A tyrosine in a surface loop is the landmark of this site on the target, a bacterial DUF4325 domain-containing protein. The binder is a nanobody, numbered sequentially like the target, without an antibody scheme. All structures and outcomes here are model predictions, and experiments might disagree.

Target: MEISILENFSEYPGLRHCKISDKSGEEFYHSVLNEKFYEVFSNDEKLIVDLDNTGGYASSFLDEAFGNLVFDFTLEKVKNKIEIISTQEPHWKDMILDKTFKEWENRRLQKVNPVVTLTHKPWYRLVENNLIKDVWESPVVV

Starting nanobody: QVQLVESGGGLVQAEGSLRLSCLVSGDIFSFEVAGWYRQAPGKQREFVARITDSGSTFYADSVRGRFTISKDNSKKTLYLQMGSLQPEDTAVYYCRLLSDNDYWGQGTQVTVSS

This is the structural model for those sequences.
Amino acid sequence: MEISILENFSEYPGLRHCKISDKSGEEFYHSVLNEKFYEVFSNDEKLIVDLDNTGGYASSFLDEAFGNLVFDFTLEKVKNKIEIISTQEPHWKDMILDKTFKEWENRRLQKVNPVVTLTHKPWYRLVENNLIKDVWESPVVV
Amino acid sequence: QVQLVESGGGLVQAEGSLRLSCLVSGDIFSFEVAGWYRQAPGKQREFVARITDSGSTFYADSVRGRFTISKDNSKKTLYLQMGSLQPEDTAVYYCRLLSDNDYWGQGTQVTVSS
């Protein structure tokens, strides 16, 4: 399965959280990426995410989106099922696979829950080898 | 705080040229993305051009070869040189700075008459 940020989300991706900007990494994860990854989770298919041809990225956008993916599905389940295309800016692929995945797997193991800044529809998380759809985090109060 | 002020829009004949400027006011001229976007009536806002802090440039296919983005760090200013303008380039053009916040200007109207 292939998705792109351009066609499936936005031409102008924003920052980390919905509270800070429109078209945030938080929004992308909860509205697109989580469900799309669920759709390939139980089969032989990979999820291909194409980053090219947008108006560019803040590092925090990508870190939030793909970090949450590792938090909810574990690094073990994610690393061999996701493929990142970033031919215009190859360093994004490197950052996601080498830095974001490592840091968020550590965050998961330390049980430091993700932050959400808006209420989202229920999303999938792997709990003791079961995929459960729930509202896992409530928005933080400022 | 940071504010973006666009200038240089207006009415121009087809095949004409305009230069848009975006002055970044405030203490910060540091960004991951600086760029121009446009929105025609009844359409979604679309990417036009962007420049990285290191000076790398990227363009939408519809403007490649006709538009040139540049910046002047000392003046805290982003530019869009628009050439060979066509009626389909008519839109409100927005300056954007993606940094500690997602900053957008108020927009400047570009109208290209046939």

That tyrosine, target Tyr12, meets binder Tyr37, Arg96 and Trp104. The site also includes the target's Gly55 to Ser59 stretch, hydrophobic Leu15 and acidic Glu89. Every replacement below is in the binder, and the residues it touches belong to the target.

Step 1 is R50A in CDR2, where arginine rests on Gly55 and Gly56 and forms a salt bridge with Glu89. Predicted binding verdict: much worsened. No reliable pose emerges, perhaps because alanine removes those contacts and offers no polar group in exchange.

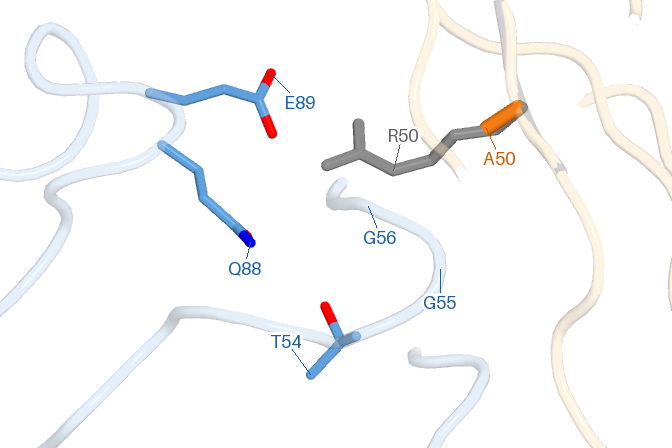
R50A near target Gly55, Gly56 and Glu89, with the old side chain gray, the new one orange and target residues blue. Each close-up shows one of several predicted models, with close polar atoms joined by dashes; only those that persist from model to model count as bonds in the text.

Step 2, R50T+N101Q, replaces the same arginine and a CDR3 asparagine that grazes Leu15 and Ile20. The modelled binder appears to bind more tightly, and both replacements carry forward. Thr50 sits against Gly55 and hydrogen-bonds to its backbone, binder Phe58 gains contact with Gly55, and Gln101 only brushes Leu15. The new hydrogen bond may help, but neither replacement is tested alone.

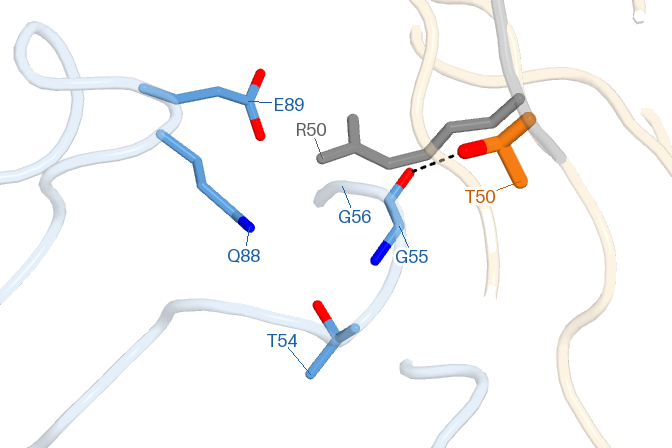
R50T beside target Gly55, Gly56 and Glu89.

Step 3 is D100F, at a CDR3 aspartate that skims Leu15. The variant is predicted to bind about as well as the best design so far, which stays unchanged. Phenylalanine also just skims Leu15, suggesting a peripheral position.

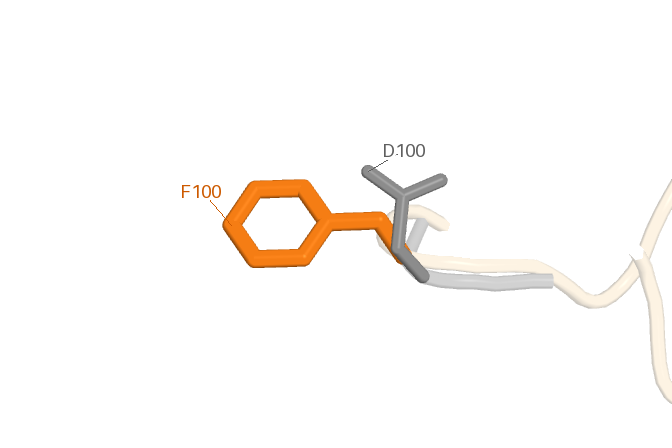
D100F, with no target residue near enough to draw.

Step 4, V33N+T50R, replaces the CDR1 valine lying against Gly56 and Tyr57 and the threonine bonded to Gly55. In simulations, the variant binds far less favorably than the best design so far. Its placement is uncertain, and losing either the valine's packing or the threonine's hydrogen bond could be responsible.

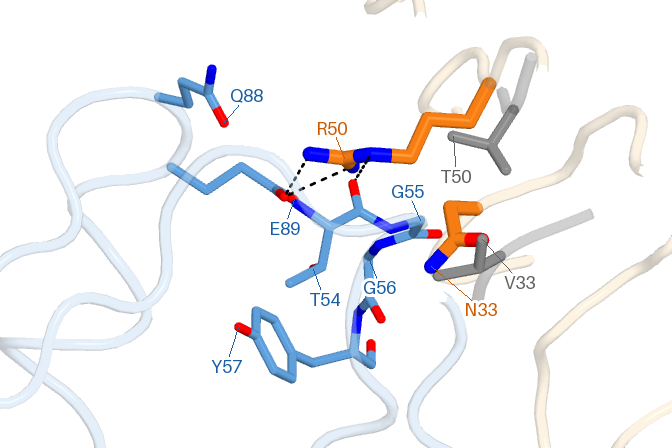
V33N+T50R near target Gly55, Gly56, Tyr57 and Glu89.

Step 5 is E32Y+R96I. Binder Glu32 touches Ala58 and hydrogen-bonds to Ser59's side chain and backbone, while binder Arg96 bonds to the backbone of Tyr12 and Pro13. The computed verdict is much weaker binding. The model finds no convincing arrangement, plausibly because two polar anchors go at once.

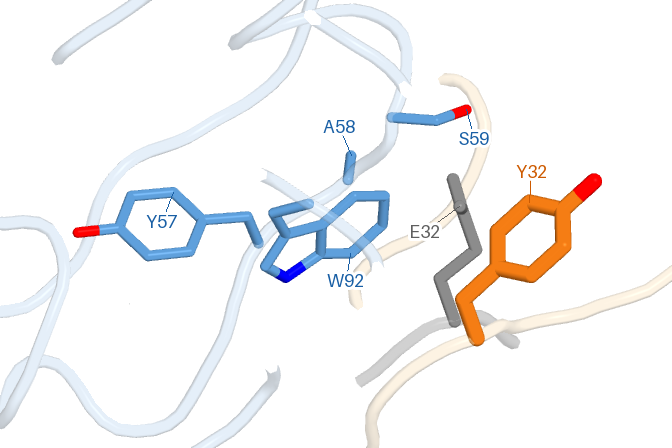
E32Y near target Ala58, Ser59 and Trp92.

Step 6, F58Y+L98Y, changes the phenylalanine against Gly55, Gln88 and Glu89 and the leucine against Gly14, Leu15 and Ala58. With this pair, the binder is predicted to hold much less tightly. It has no dependable pose. Added bulk and hydroxyl groups may fit poorly at either spot.

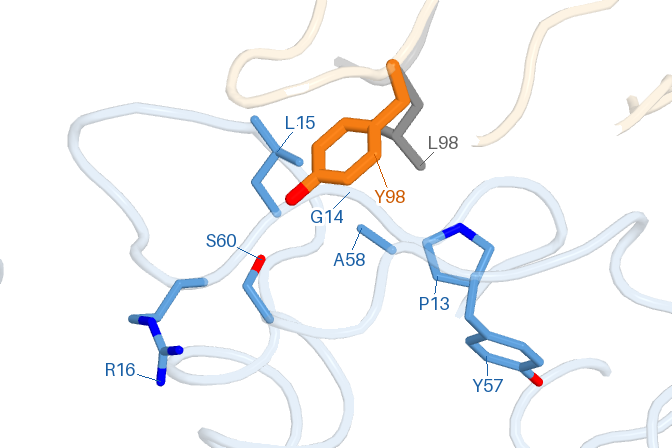
L98Y among target Gly14, Leu15 and Ala58.

Step 7 is V33S alone, at the valine touching Gly56 and Tyr57. The variant is expected to bind far less avidly than the best design so far. Ser33 hydrogen-bonds to the Gly55 backbone, and binder Glu46 no longer lies near the like-charged target Glu11. Apparently neither makes up for the lost packing.

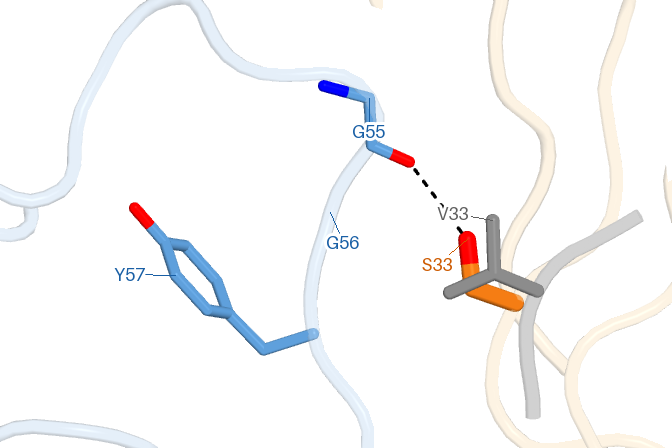
V33S beside target Gly55, Gly56 and Tyr57.

Step 8, E32D, shortens the CDR1 glutamate bonded to Ser59. The simulated complex is far less favorable. Asp32 still touches Ala58, but the Ser59 hydrogen bonds vanish. Since the charge is unchanged, reach is probably what matters.

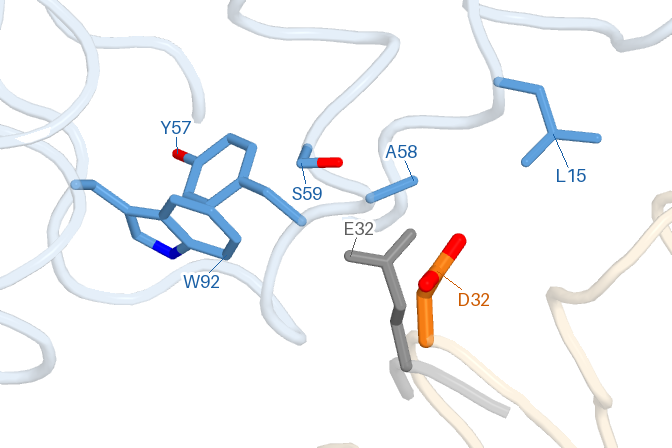
E32D near target Ala58 and Ser59.

Step 9 is D102F in CDR3, where the aspartate now contacts Leu15 and Ser21 and hydrogen-bonds to the latter. Predicted verdict: binding greatly worsened. The variant cannot be placed with confidence. A phenyl ring cannot supply that hydrogen bond and may also be too bulky.

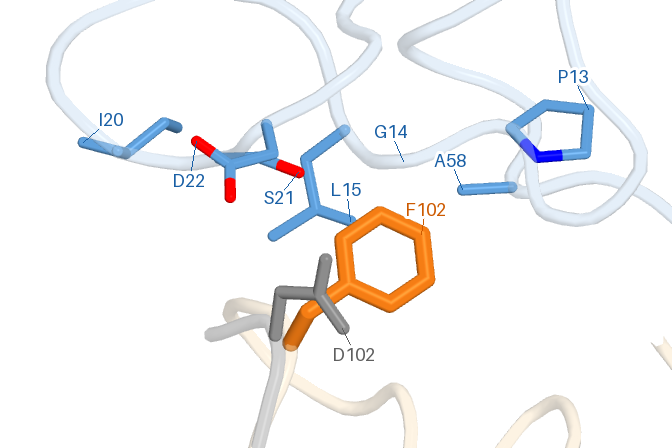
D102F near target Leu15, Ile20 and Ser21.

Step 10, T50D, replaces the threonine bonded to the Gly55 backbone. In the model, the binder appears to bind much less tightly. No trustworthy pose results. Charged aspartate lacks threonine's hydrogen-bond donor and might be repelled by target Glu89.

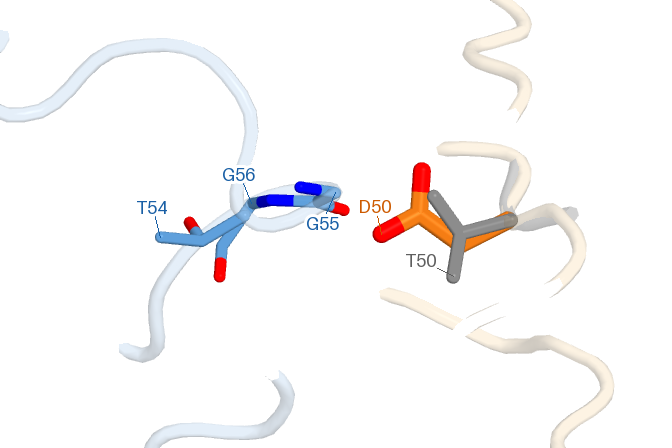
T50D beside target Thr54, Gly55 and Gly56.

Step 11, E32L+Q101M, changes the glutamate bonded to Ser59 and the glutamine brushing Leu15. The variant is expected to bind less avidly than the best design so far. Leu32 keeps only the Ala58 contact, and Met101 reaches Ile20. Binder Leu98 loses its packing on Ala58, as does binder Asp102 on Leu15. The losses seem to outweigh the gain, though the replacements cannot be separated.

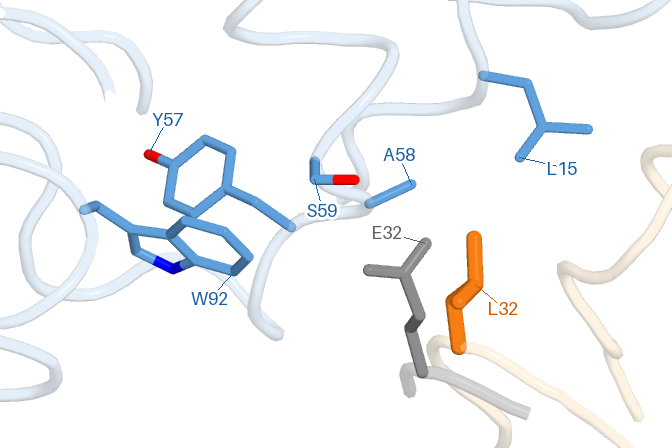
E32L near target Leu15, Ala58 and Ser59.

Step 12 is T52I+L98F, at a CDR2 threonine that hardly reaches Glu89 and the leucine against Gly14, Leu15 and Ala58. In simulations, it binds far less favorably. The pose is unresolved. As in step 6, a ring at binder position 98 may crowd the target loop, but both steps include another replacement.

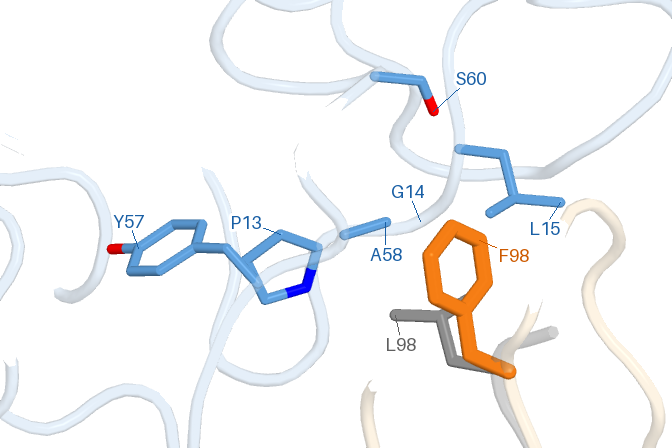
L98F among target Gly14, Leu15 and Ala58.

Step 13, D102G, removes the side chain that meets Leu15 and Ser21. The modelled verdict is much poorer binding. Gly102 makes no lasting contact, and the binder sits differently. Together with D102F, this suggests that the aspartate's hydrogen bond helps position CDR3.

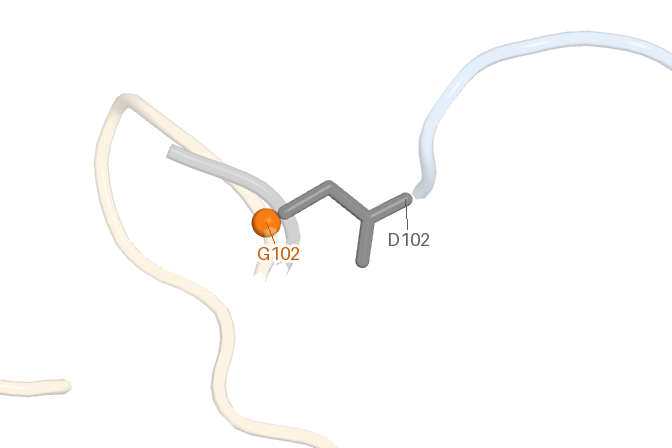
D102G, with no target residue within drawing range.

Step 14, E32Q+S99Y, alters the glutamate bonded to Ser59 and a CDR3 serine at the fringe of Leu15. With both, the binder is predicted to bind much less tightly. No clear pose emerges. An amide may substitute poorly for the carboxylate, or the tyrosine may not fit.

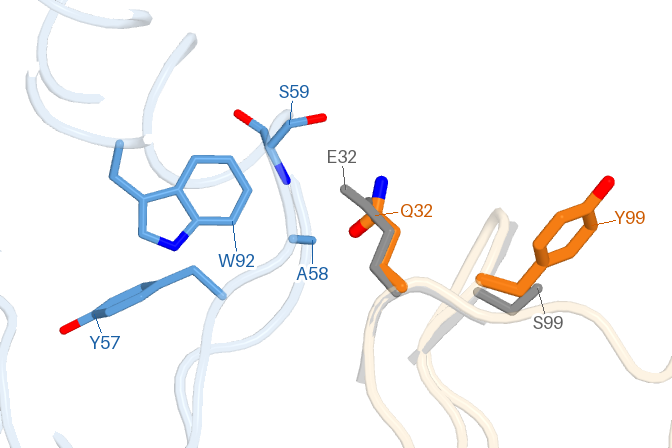
E32Q+S99Y with target Tyr57, Ala58, Ser59 and Trp92.

Step 15 is F58L in CDR2, where the ring lies against Gly55, Gln88 and Glu89. The variant is expected to bind more avidly and becomes the best design so far. Leu58 keeps only the Glu89 contact, while binder Val33 loses its packing on Gly56 and binder Leu98 on Ala58. These contacts do not explain the gain.

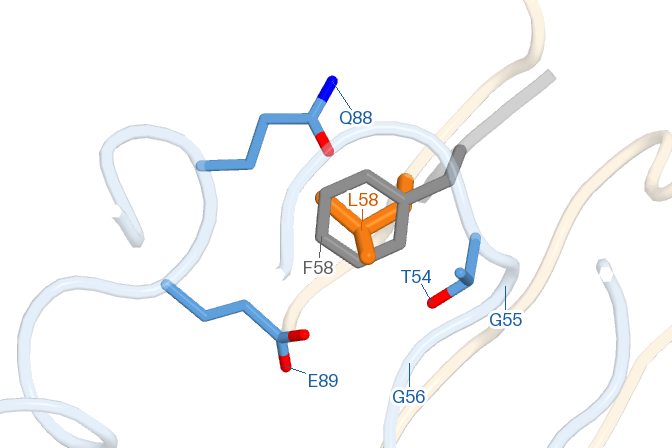
F58L near target Gly55, Gln88 and Glu89.

Step 16, R96W, replaces the CDR3 arginine bonded to the backbone of Tyr12 and Pro13. Simulated binding is far less favorable than for the best design so far. The model settles on no firm pose, probably because a rigid indole cannot reproduce arginine's reach and multiple donors.

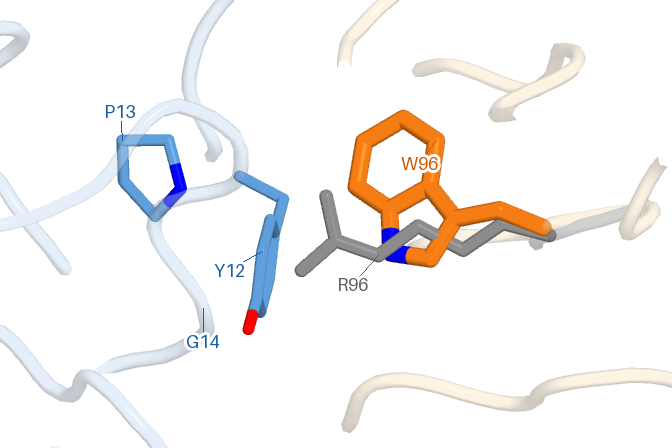
R96W beside target Tyr12, Pro13 and Gly14.

Step 17 is V33R, at a valine that by now only grazes Gly55 and Tyr57. Predicted binding verdict: greatly improved, and the replacement is kept. Arg33 lies on Gly56, hydrogen-bonds to the Tyr57 backbone and forms a salt bridge with Glu89, although binder Arg96 stops packing against Tyr12. Unlike serine, arginine seems long enough to combine packing with polar contacts.

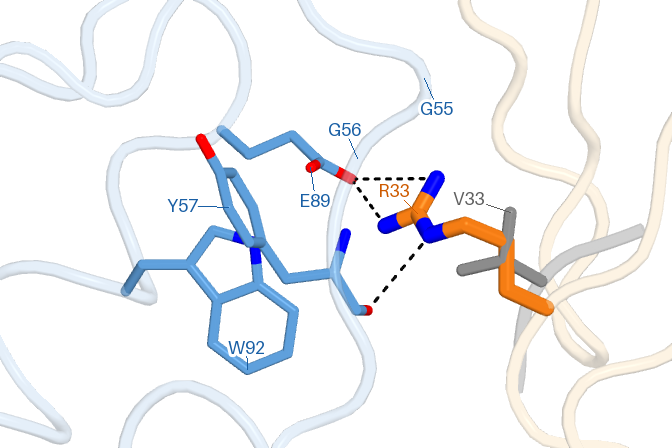
V33R near target Gly56, Tyr57 and Glu89.

Step 18, L58F+L98I, changes one leucine touching Glu89 and another touching Gly14 and Leu15. The modelled binder appears to bind less tightly, so neither is kept. Phe58 still meets Glu89, but Ile98 only brushes Pro13, Leu15 and Ala58. Binder Arg96 regains its Tyr12 packing, while binder Glu32 and Phe47 lose theirs on Ser59 and Glu11 respectively, and binder Asp102 loses its Ser21 hydrogen bond. Undoing step 15 and moving the branch point at position 98 could both contribute.

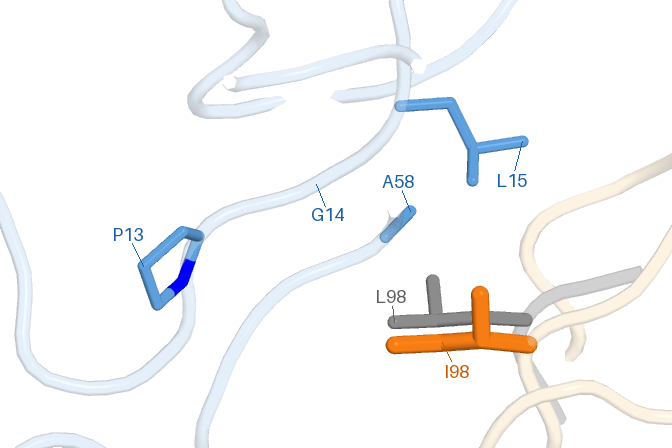
L98I among target Pro13, Gly14, Leu15 and Ala58.

The best design overall is V33R+R50T+F58L+N101Q, predicted to bind far better than the start, with a confidently modelled interface.

Final nanobody: QVQLVESGGGLVQAEGSLRLSCLVSGDIFSFERAGWYRQAPGKQREFVATITDSGSTLYADSVRGRFTISKDNSKKTLYLQMGSLQPEDTAVYYCRLLSDQDYWGQGTQVTVSS

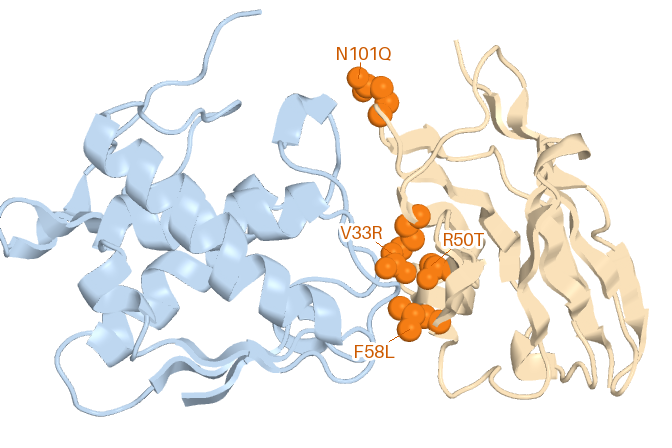
The final complex, with the target pale blue, the binder pale orange and side chains that differ from the start as orange spheres.

For this target, the predictions favor side chains that hydrogen-bond to exposed backbone: binder Glu32 to Ser59, Arg33 to Tyr57, Thr50 to Gly55, and Arg96 to Tyr12 and Pro13. Binder Arg33 also pairs with target Glu89, and binder Asp102 bonds to target Ser21. Around these anchors, they favor leucine at binder position 58 and, less certainly, at 98. The untested framework residues Tyr37, Arg45 and Trp104 surround target Tyr12, and framework Phe47 meets target Glu11. Binder positions 100 and 101 look peripheral.

In the binder, the predictions argue against shortening Glu32, serine at 33, alanine or aspartate at 50, tryptophan at 96, and phenylalanine or glycine at 102. Uncharged residues at 32 and aromatics or isoleucine at 98 also look unfavorable, though that evidence comes only from paired replacements.